User: The target is a carbonic anhydrase from Rhabditida.

Target sequence: MTAHWSYDDSDEHGPQNWPGDAHGSFQSPVDICKESVKTVPREDPLKFVNYNRPIHGDLINNGHSIQFIPDKCIDTPEIYGGKLDQSYKLVQYHLHWAVDGAGSEHTVDGEGYVAELHLVHQGIEDPERLAVLAVFLDVNHNYKPLRQEFETLSHVIEPNTKRTIQNIVLEDKLPKDLSYVRYEGSLTTPPCSENVTWTVFTEPISITEEQLAALRTVKDASGTVLQKNCRPCQSLNGRQLFHVC

Starting minibinder: MKKMSEEEFKERYKELQKKMEKLSPEKQYEISLAFYRLAYKLKKNPKNEGAQALLAEFFEEFAEELKKQ

Modelled complex:
């Protein structure tokens, strides 16, 4: 159980005072400075297992985010390849946003997107390792990638509520261009463990203005509108980012 | 096998970064991934003599890889 923490910079429990590994040297998220990234060819593509199959589970307001947790099944989606050190199985995905303009955790040249989706996978051989796919969200009129989540959202506005959701296809949540930025970092919430291989796709997927507005009505654990659930960008501390394309 | 101090680790890493600049971006990518994954193992168990030995061997293999470039 993690001690109480918040995203409020003025709170004694805000990001500067988070517990766990939050003060470590290899923290996430980070700013992606295009001049500083090194480009490498995608010789070992990411591979997706069962990303094209429907999965079912719960959409949950956990008081800090809107989170999908899949039902246990034999056909759990997996990723491997892409210079990952093992195969990883999906354990959940969730969203980051803010009521202001920028709501992504990772930024590009100091600029954020309106939201960010994290697909969290756990190592099959070493379950203490995580691999997270990050997908930026940008506004346009196509909302199919997250349609079911947003159709269900009104049932999970209040913290600690959940609603069953069906027929989720993870492939629909990936951008068409699978180029990405790769680095080693951390969870972006307490305990901020430094056990995450990050894959940040460079092409965004879509939400609509209507969907973004609905997301901005979600309440946090205190029962008030969640203002922001994005951790500030952390120092690279000498880490080199690689653009794999 | 001697335990690598934090200052020795930082100095060895700076030397690695300078030598990596002479390598192809693909090799730099492979070495970077291997380094941070090993650093994770050492952070979990700082007294892991096996992991410290692997880190030392990692720096030695990097030196050999540089000669091939």
């Amino acid at each position: 159980m993690t001690a109480h923490w918040s995203y409020d910079d003025s709170d004694e429990h805000g990001p500067q005072n988070w517990p766990g590994d939050a003060h470590g040297s290899f923290q996430s998220p980070v700013d992606i400075c295009k001049e500083s990234v090194k480009t490498v060819p995608r010789e070992d593509p990411l591979k997706f297992v069962n990303y094209n199959r429907p999965i079912h589970g719960d959409l949950i307001n956990n008081g800090h985010s809107i989170q999908f947790i899949p039902d246990k099944c034999i056909d759990t989606p997996e990723i491997y390849g892409g210079k990952l050190d093992q195969s990883y199985k999906l354990v959940q995905y969730h969203l980051h946003w803010a009521v202001d303009g920028a709501g992504s955790e990772h930024t590009v040249d100091g600029e954020g997107y309106v939201a960010e989706l994290h697909l969290v996978h756990q190592g099959i051989e070493d379950p203490e390792r995580l691999a997270v796919l990050a997908v930026f969200l940008d506004v346009n009129h196509n909302y199919k990638p997250l349609r079911q989540e947003f159709e269900t959202l009104s049932h999970v506005i209040e913290p600690n509520t959940k609603r069953t959701i069906q027929n989720i296809v993870l492939e629909d949540k990936l951008p068409k261009d699978l180029s990405y930025v790769r680095y080693e970092g951390s969870l972006t919430t307490p305990p901020c463990s430094e056990n995450v291989t990050w894959t940040v796709f460079t092409e965004p997927i879509s939400i609509t203005e209507e969907q973004l507005a609905a997301l901005r009505t979600v309440k946090d654990a205190s029962g008030t509108v969640l203002q922001k659930n994005c951790r500030p960008c952390q120092s690279l501390n000498g880490r080199q980012l690689f653009h794999v394309c | 096998m001697k335990k690598m101090s934090e200052e020795e680790f930082k100095e060895r890493y700076k030397e690695l970064q300078k030598k990596m600049e002479k390598l192809s971006p693909e090799k730099q990518y492979e070495i970077s991934l291997a380094f941070y994954r090993l650093a994770y193992k050492l952070k979990k168990n700082p007294k892991n003599e096996g992991a410290q030995a692997l880190l030392a061997e990692f720096f030695e293999e990097f030196a050999e890889e540089l000669k091939k470039q």

All structures and changes in binding here are computed predictions, not measurements.

The first mutant changes K to L at position 10 and E to D at position 30. What happens?

Reply: Binder K10, in helix 1, has no stable contact, while E30, in helix 2, lies against target K83 and forms a salt bridge with it. Predicted affinity increases, and this becomes the parent sequence. L10 rests on target S25 and F26, and D30 keeps the bridge. Covering an aromatic ring with leucine may help, though neither substitution is tested alone.

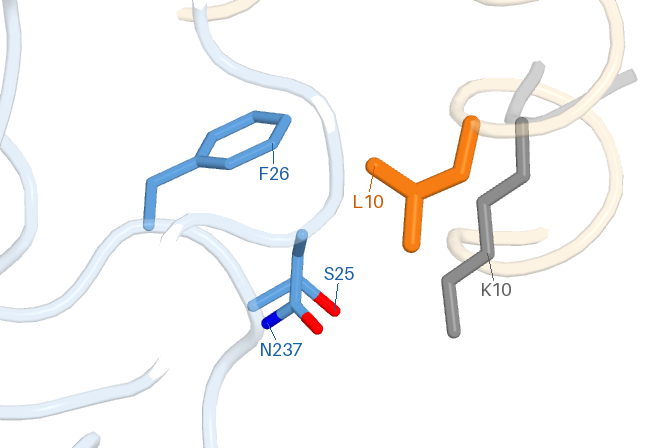
K to L at position 10 near target S25 and F26, with the old binder overlaid on the new pose, the old side chain gray, the new one orange and target residues blue. The close-ups each come from a single predicted structure, whose polar contacts are dashed; only those that persist from model to model count as bonds in the text.

User: Next, E to D at position 21, P to V at position 25 and Y to F at position 40?

Reply: E21 has no steady partner, P25 grazes target T39, V40 and F242, and Y40 lies against target R129 and N195. The mutant scores above the parent sequence and replaces it. D21 forms a salt bridge with target K38, V25 packs against K38 and V40, and F40 adds target E194 to its neighbors. The new contacts around K38 plausibly contribute.

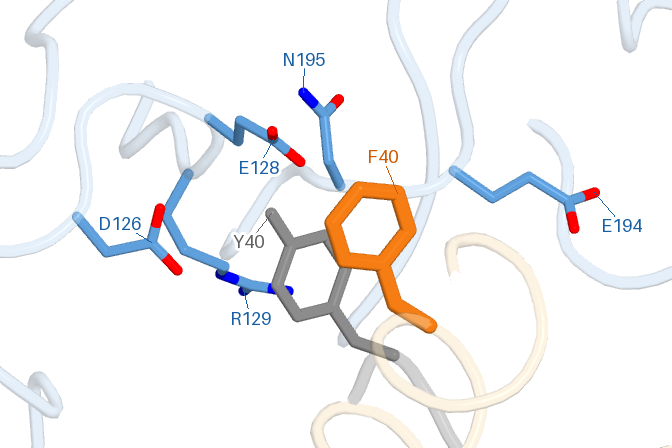
Y to F at position 40, near target R129, E194 and N195.

User: What about L to R at position 33 with Y to A at position 36?

Reply: Both sit in helix 2, L33 against target K83, R182 and E184, and Y36 against target F26, E184 and R239. Predicted affinity decreases sharply. R33 hydrogen-bonds to the K83 backbone but brings positive charge near R182, while A36 reaches only E184. Repulsion and lost aromatic packing could both matter.

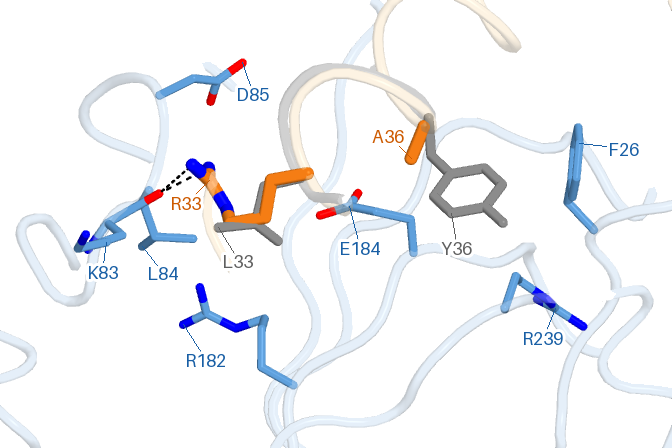
L to R at position 33 and Y to A at position 36, with target F26, K83, R182 and E184.

User: And E to K at position 26 with Q to M at position 28?

Reply: E26 touches target P41 near the acidic E43, and Q28 hydrogen-bonds to target K38 while resting on F242. The pair is expected to hurt. K26 sits near the similarly charged target K83, and M28 touches K38 and F242 without the hydrogen bond. Binder D21 also loses its salt bridge, so poorer polar pairing is a likely cause.

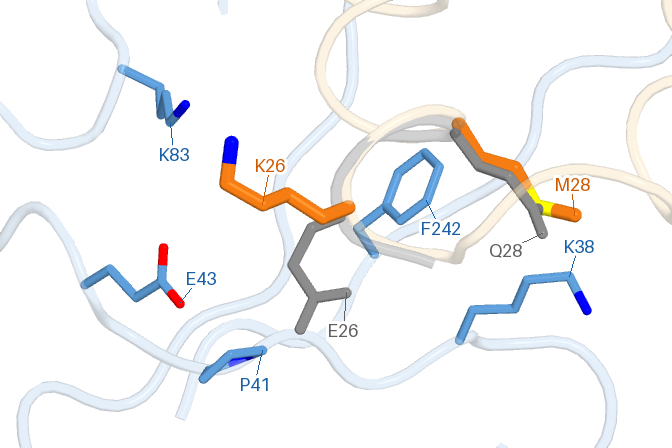
Q to M at position 28 and E to K at position 26, with target K38, E43, K83 and F242.

User: How about D to A at position 30, Y to D at position 36 and R to L at position 37?

Reply: D30 pairs with target K83, and Y36 covers target F26, E184 and R239. R37 forms a salt bridge with target E184, touches D85 and hydrogen-bonds to the K83 backbone. This mutant scores far below the parent sequence. It cannot be placed reliably on the target, so its contacts are unknown, but it may remove too many anchors at once.

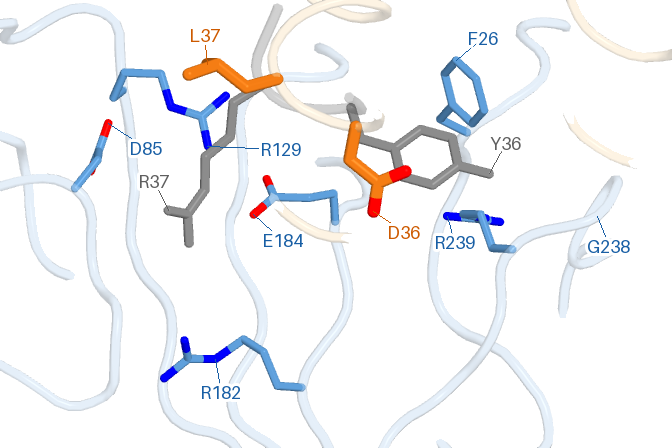
R to L at position 37 and Y to D at position 36, with target F26, D85, E184 and R239.

User: What of Y to W at position 29, S to L at position 32 and L to I at position 33?

Reply: Y29 nestles among target V40, K83, R182, F242 and V244, S32 touches F242, and L33 meets K83, R182 and E184. The mutant is predicted to bind much more weakly. W29 and L32 keep the same partners, but I33 retains only K83, and binder R37 loses its backbone hydrogen bond. Extra bulk and altered branching may spoil a close fit.

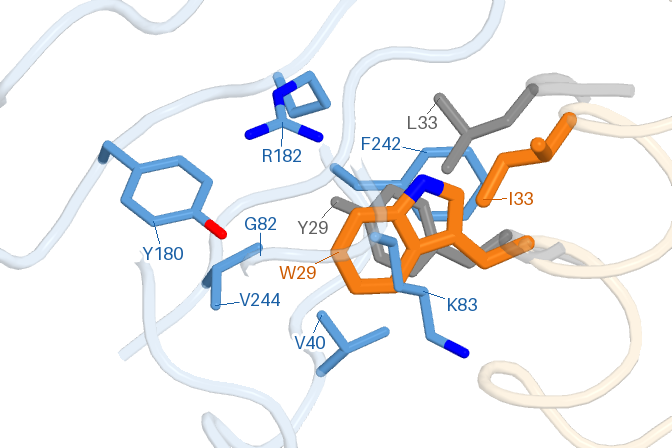
Y to W at position 29 and L to I at position 33, with target V40, K83, R182 and F242.

User: What does Q to R at position 28 do alone?

Reply: Q28 hydrogen-bonds to target K38 and touches F242. Predicted affinity decreases. R28 still reaches F242, but puts positive charge beside K38, and the salt bridge from binder D21 disappears. That lysine seems to prefer a neighbor that can accept a hydrogen bond, which also fits the methionine result.

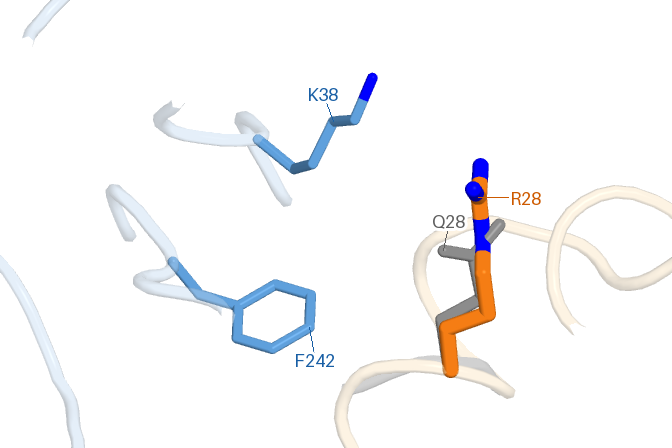
Q to R at position 28, beside target K38 and F242.

User: Next is L to W at position 10, V to H at position 25 and R to A at position 37.

Reply: L10 touches target F26, V25 touches target K38 and V40, and R37 engages target K83, D85 and E184. These substitutions are expected to hurt badly. The binder adopts a different pose, with W10 on target P127, H25 on target I60, N62 and N160, and A37 on target P191. The move suggests the original interface has lost important support.

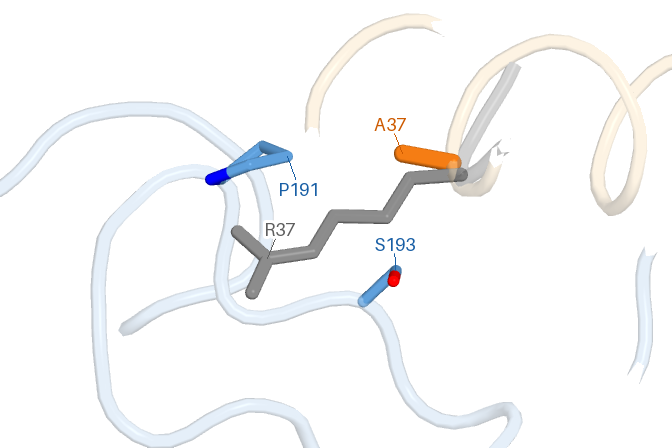
R to A at position 37 near target P191 and S193, with the old binder overlaid on the new pose.

User: And D to E at position 21, S to T at position 32 and K to R at position 43?

Reply: Binder D21 and K43 form salt bridges with target K38 and E194, respectively, and S32 touches target F242. The result scores below the parent sequence. All those contacts persist, and R43 adds target F26, although binder R37 loses its packing against E184. The contacts offer no clear explanation.

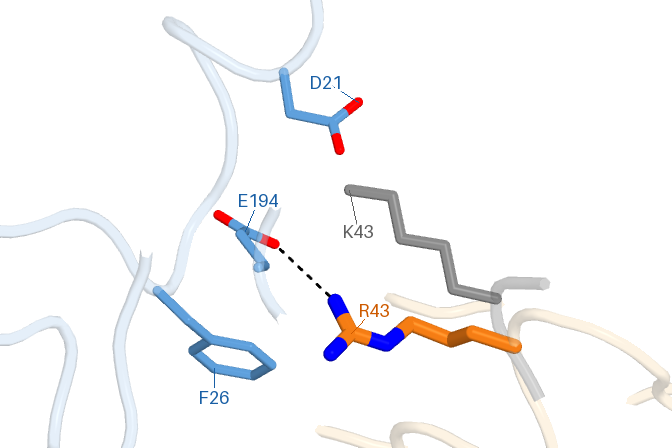
K to R at position 43, with target D21, F26 and E194.

User: What about just L to W at position 33?

Reply: L33 sits among target K83, R182 and E184. Predicted affinity decreases greatly. W33 reaches target L84, D85, E184 and T197 and hydrogen-bonds to the K83 backbone, while binder R37 loses that bond and gains a salt bridge with D85. The large ring probably disturbs its neighbors, despite touching more of the target.

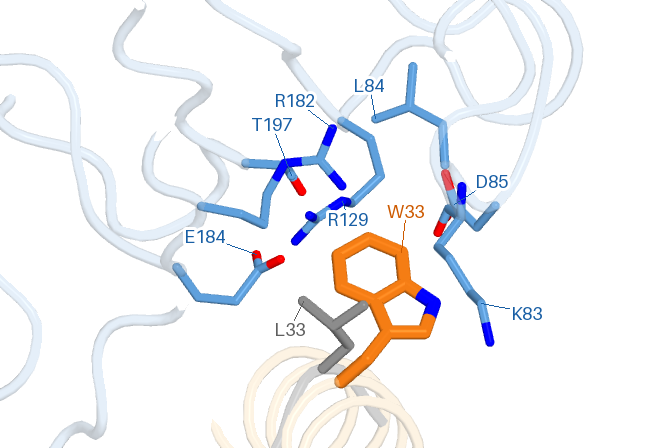
L to W at position 33, among target K83, L84, D85, E184 and T197.

User: Suppose we change D to A at position 21, E to G at position 26, Y to Q at position 29 and F to D at position 40?

Reply: Binder D21 pairs with target K38, E26 touches target P41, Y29 fills the patch around target V40 and F242, and F40 meets target R129, E194 and N195. Much weaker binding is predicted. A21 loses the bridge, and Q29 keeps only K83 and F242. A backbone hydrogen bond from G26 to K83 and a salt bridge from D40 to R129 apparently cannot compensate. Glycine may also loosen the helix.

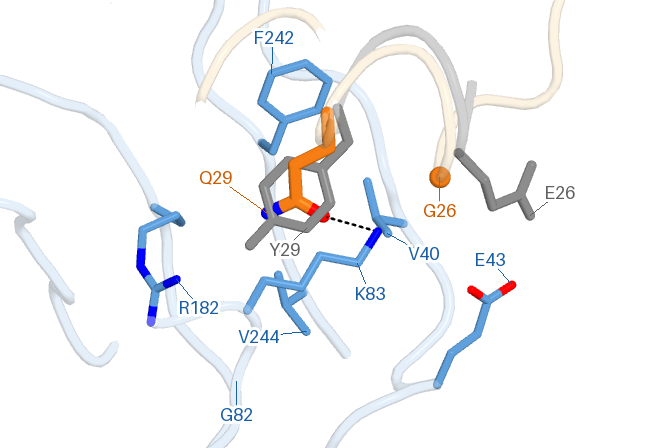
Y to Q at position 29 and E to G at position 26, with target V40, K83, R182 and F242.

User: How does Q to M at position 17 fare?

Reply: Q17, in helix 1, hydrogen-bonds to the backbone of target G238. The substitution is expected to hurt. M17 leans on target Q240 instead, and binder V25 slips off target K38. Nonpolar contact seems a poor trade for the amide's bond to this loop.

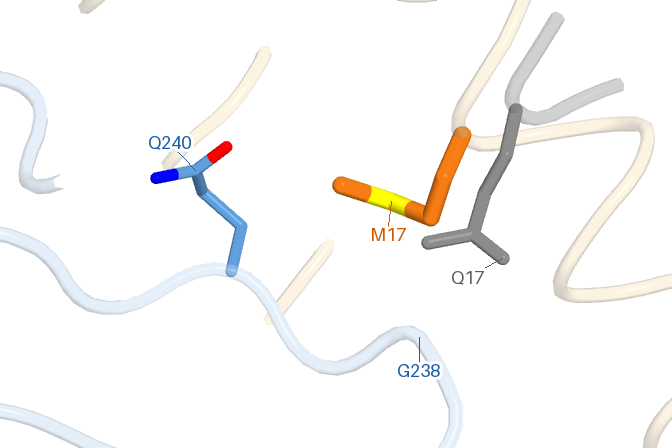
Q to M at position 17, near target G238 and Q240.

User: And A to E at position 63?

Reply: A63 lies in helix 3, with no lasting target contact. Predicted affinity increases greatly, making this the parent sequence. E63 has no steady partner either, and binder F40 loses its contact with target R129, so the contacts do not explain the gain. An effect on the binder's fold or overall charge is possible.

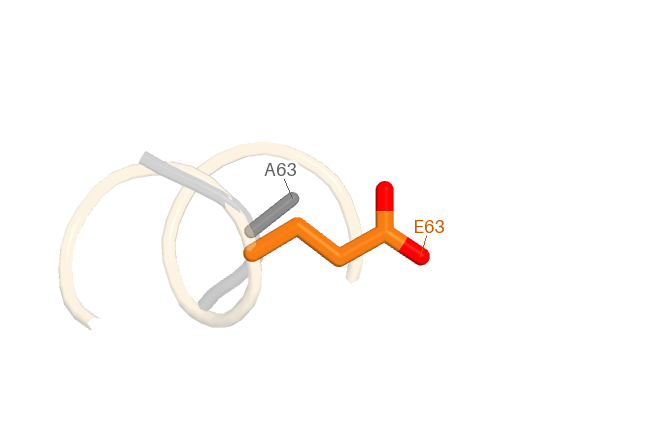
A to E at position 63, with no target residue near enough to draw.

User: What happens with L to D at position 33?

Reply: L33 rests against target K83, R182 and E184. The mutant scores far below the parent sequence. D33 loses that packing and places negative charge near E184. Although these target residues are charged, their side chains have nonpolar stretches, which leucine probably fits well.

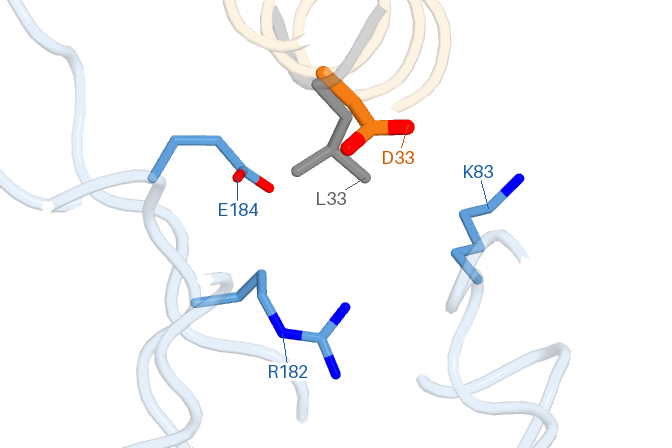
L to D at position 33, with target K83, R182 and E184.

User: What about L to K at position 10 with F to Y at position 59?

Reply: L10 touches target F26, while F59, in helix 3, makes no consistent target contact. Predicted affinity decreases steeply. K10 still touches F26, Y59 stays off the interface, and binder K43 even gains a salt bridge with target D21. The contacts leave the loss unexplained, though the added hydroxyl might disturb the binder's own packing.

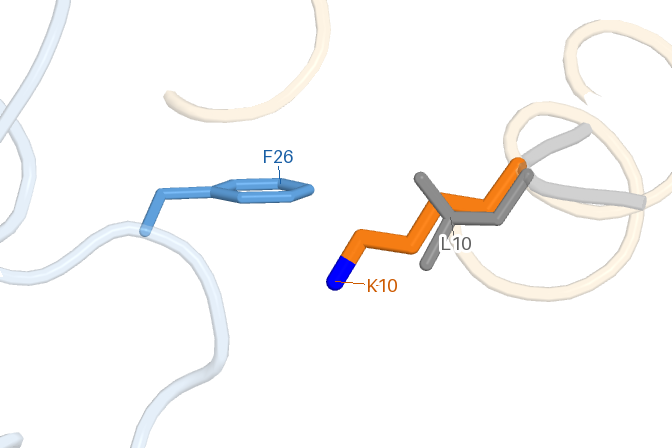
L to K at position 10, beside target F26.

User: Now F to Y at position 9, K to E at position 19, K to R at position 44 and E to D at position 61?

Reply: None of these has a steady target contact in the parent sequence. The mutant is predicted to bind more tightly, and all four substitutions carry forward. Only R44 engages the target, forming salt bridges with D126 and E128 and a hydrogen bond to the E128 backbone. Arginine's broad charged group suits this acidic loop and is the likeliest contributor, though it is not isolated.

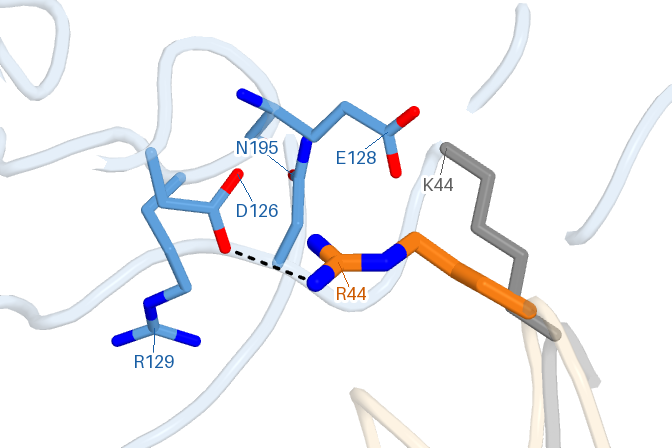
K to R at position 44, near target D126 and E128.

User: And Q to H at position 17, R to K at position 37 and R to E at position 44?

Reply: Q17 bonds to target G238, R37 to target K83 and E184, and R44 to target D126 and E128. The combination is expected to hurt severely. H17 only brushes its loop, K37 pairs with target D85 instead, and E44 faces the like-charged E128. Lost hydrogen bonds and repulsion probably add up.

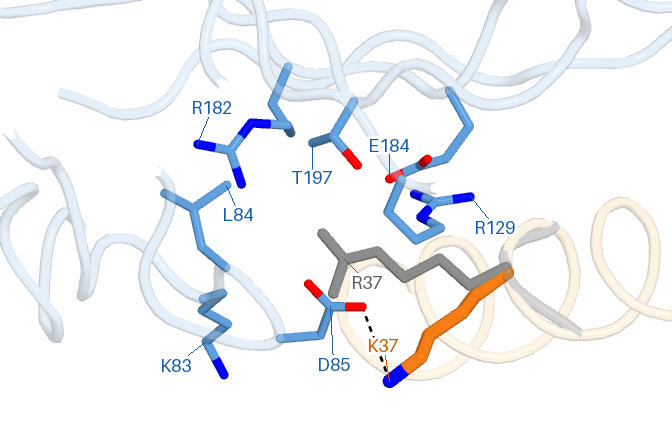
R to K at position 37, with target K83, D85 and E184.

User: What about L to G at position 10, D to L at position 21, E to L at position 26 and L to K at position 33?

Reply: The first three contact target F26, K38 and P41, respectively, and L33 meets target K83, R182 and E184. This scores far below the parent sequence. G10 loses contact, L21 hardly reaches K38, and L26 shifts to target E43. K33 puts positive charge against K83, and binder R37 loses its salt bridge with E184. Any of these could contribute.

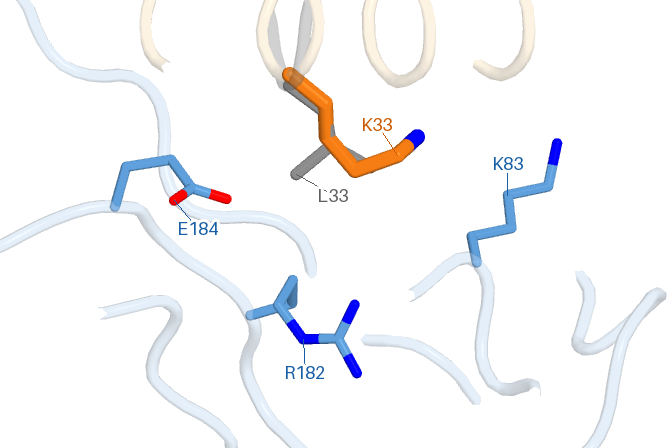
L to K at position 33, with target K83, R182 and E184.

User: Which design comes out best, and what does this target want?

Reply: The best is the parent sequence that gains R44, and its predicted affinity is far above that of the start. It carries Y9, L10, E19, D21, V25, D30, F40, R44, D61 and E63.

Final sequence: MKKMSEEEYLERYKELQKEMDKLSVEKQYDISLAFYRLAFKLKRNPKNEGAQALLAEFFEDFEEELKKQ

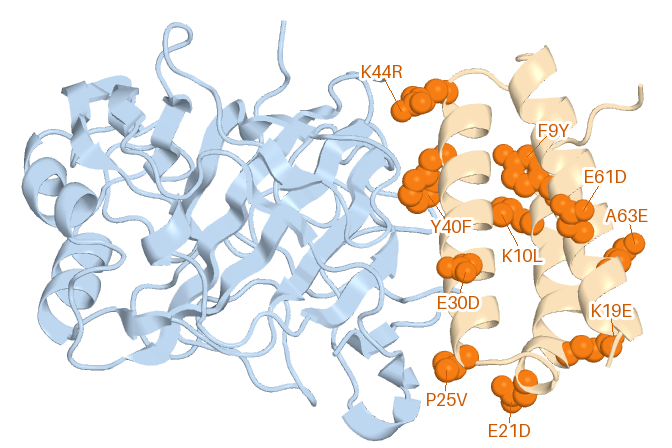
The final complex, with the target pale blue, the binder pale orange and side chains that differ from the start as orange spheres.

The predictions favor an interface carried by helix 2, with closely fitted nonpolar and aromatic side chains. Leucine at position 33 has the clearest support, since tryptophan and aspartate each score far lower on their own. Combined substitutions suggest keeping Y29 on the strand surface around target F242, Y36 against target F26, and R37 linking target E184 to the K83 backbone. Binder L10, V25 and F40 extend the packing.

Around that center, the predictions favor matched polar partners: glutamines at 17 and 28 for target G238 and K38, aspartates at 21 and 30 for target K38 and K83, lysine at 43 for target E194, and arginine at 44 for target D126 and E128. They also favor glutamate at 63, away from the interface. They argue against charge or extra bulk at 33, stripping the central aromatics or R37, and placing like charges beside target K38, K83 or E128.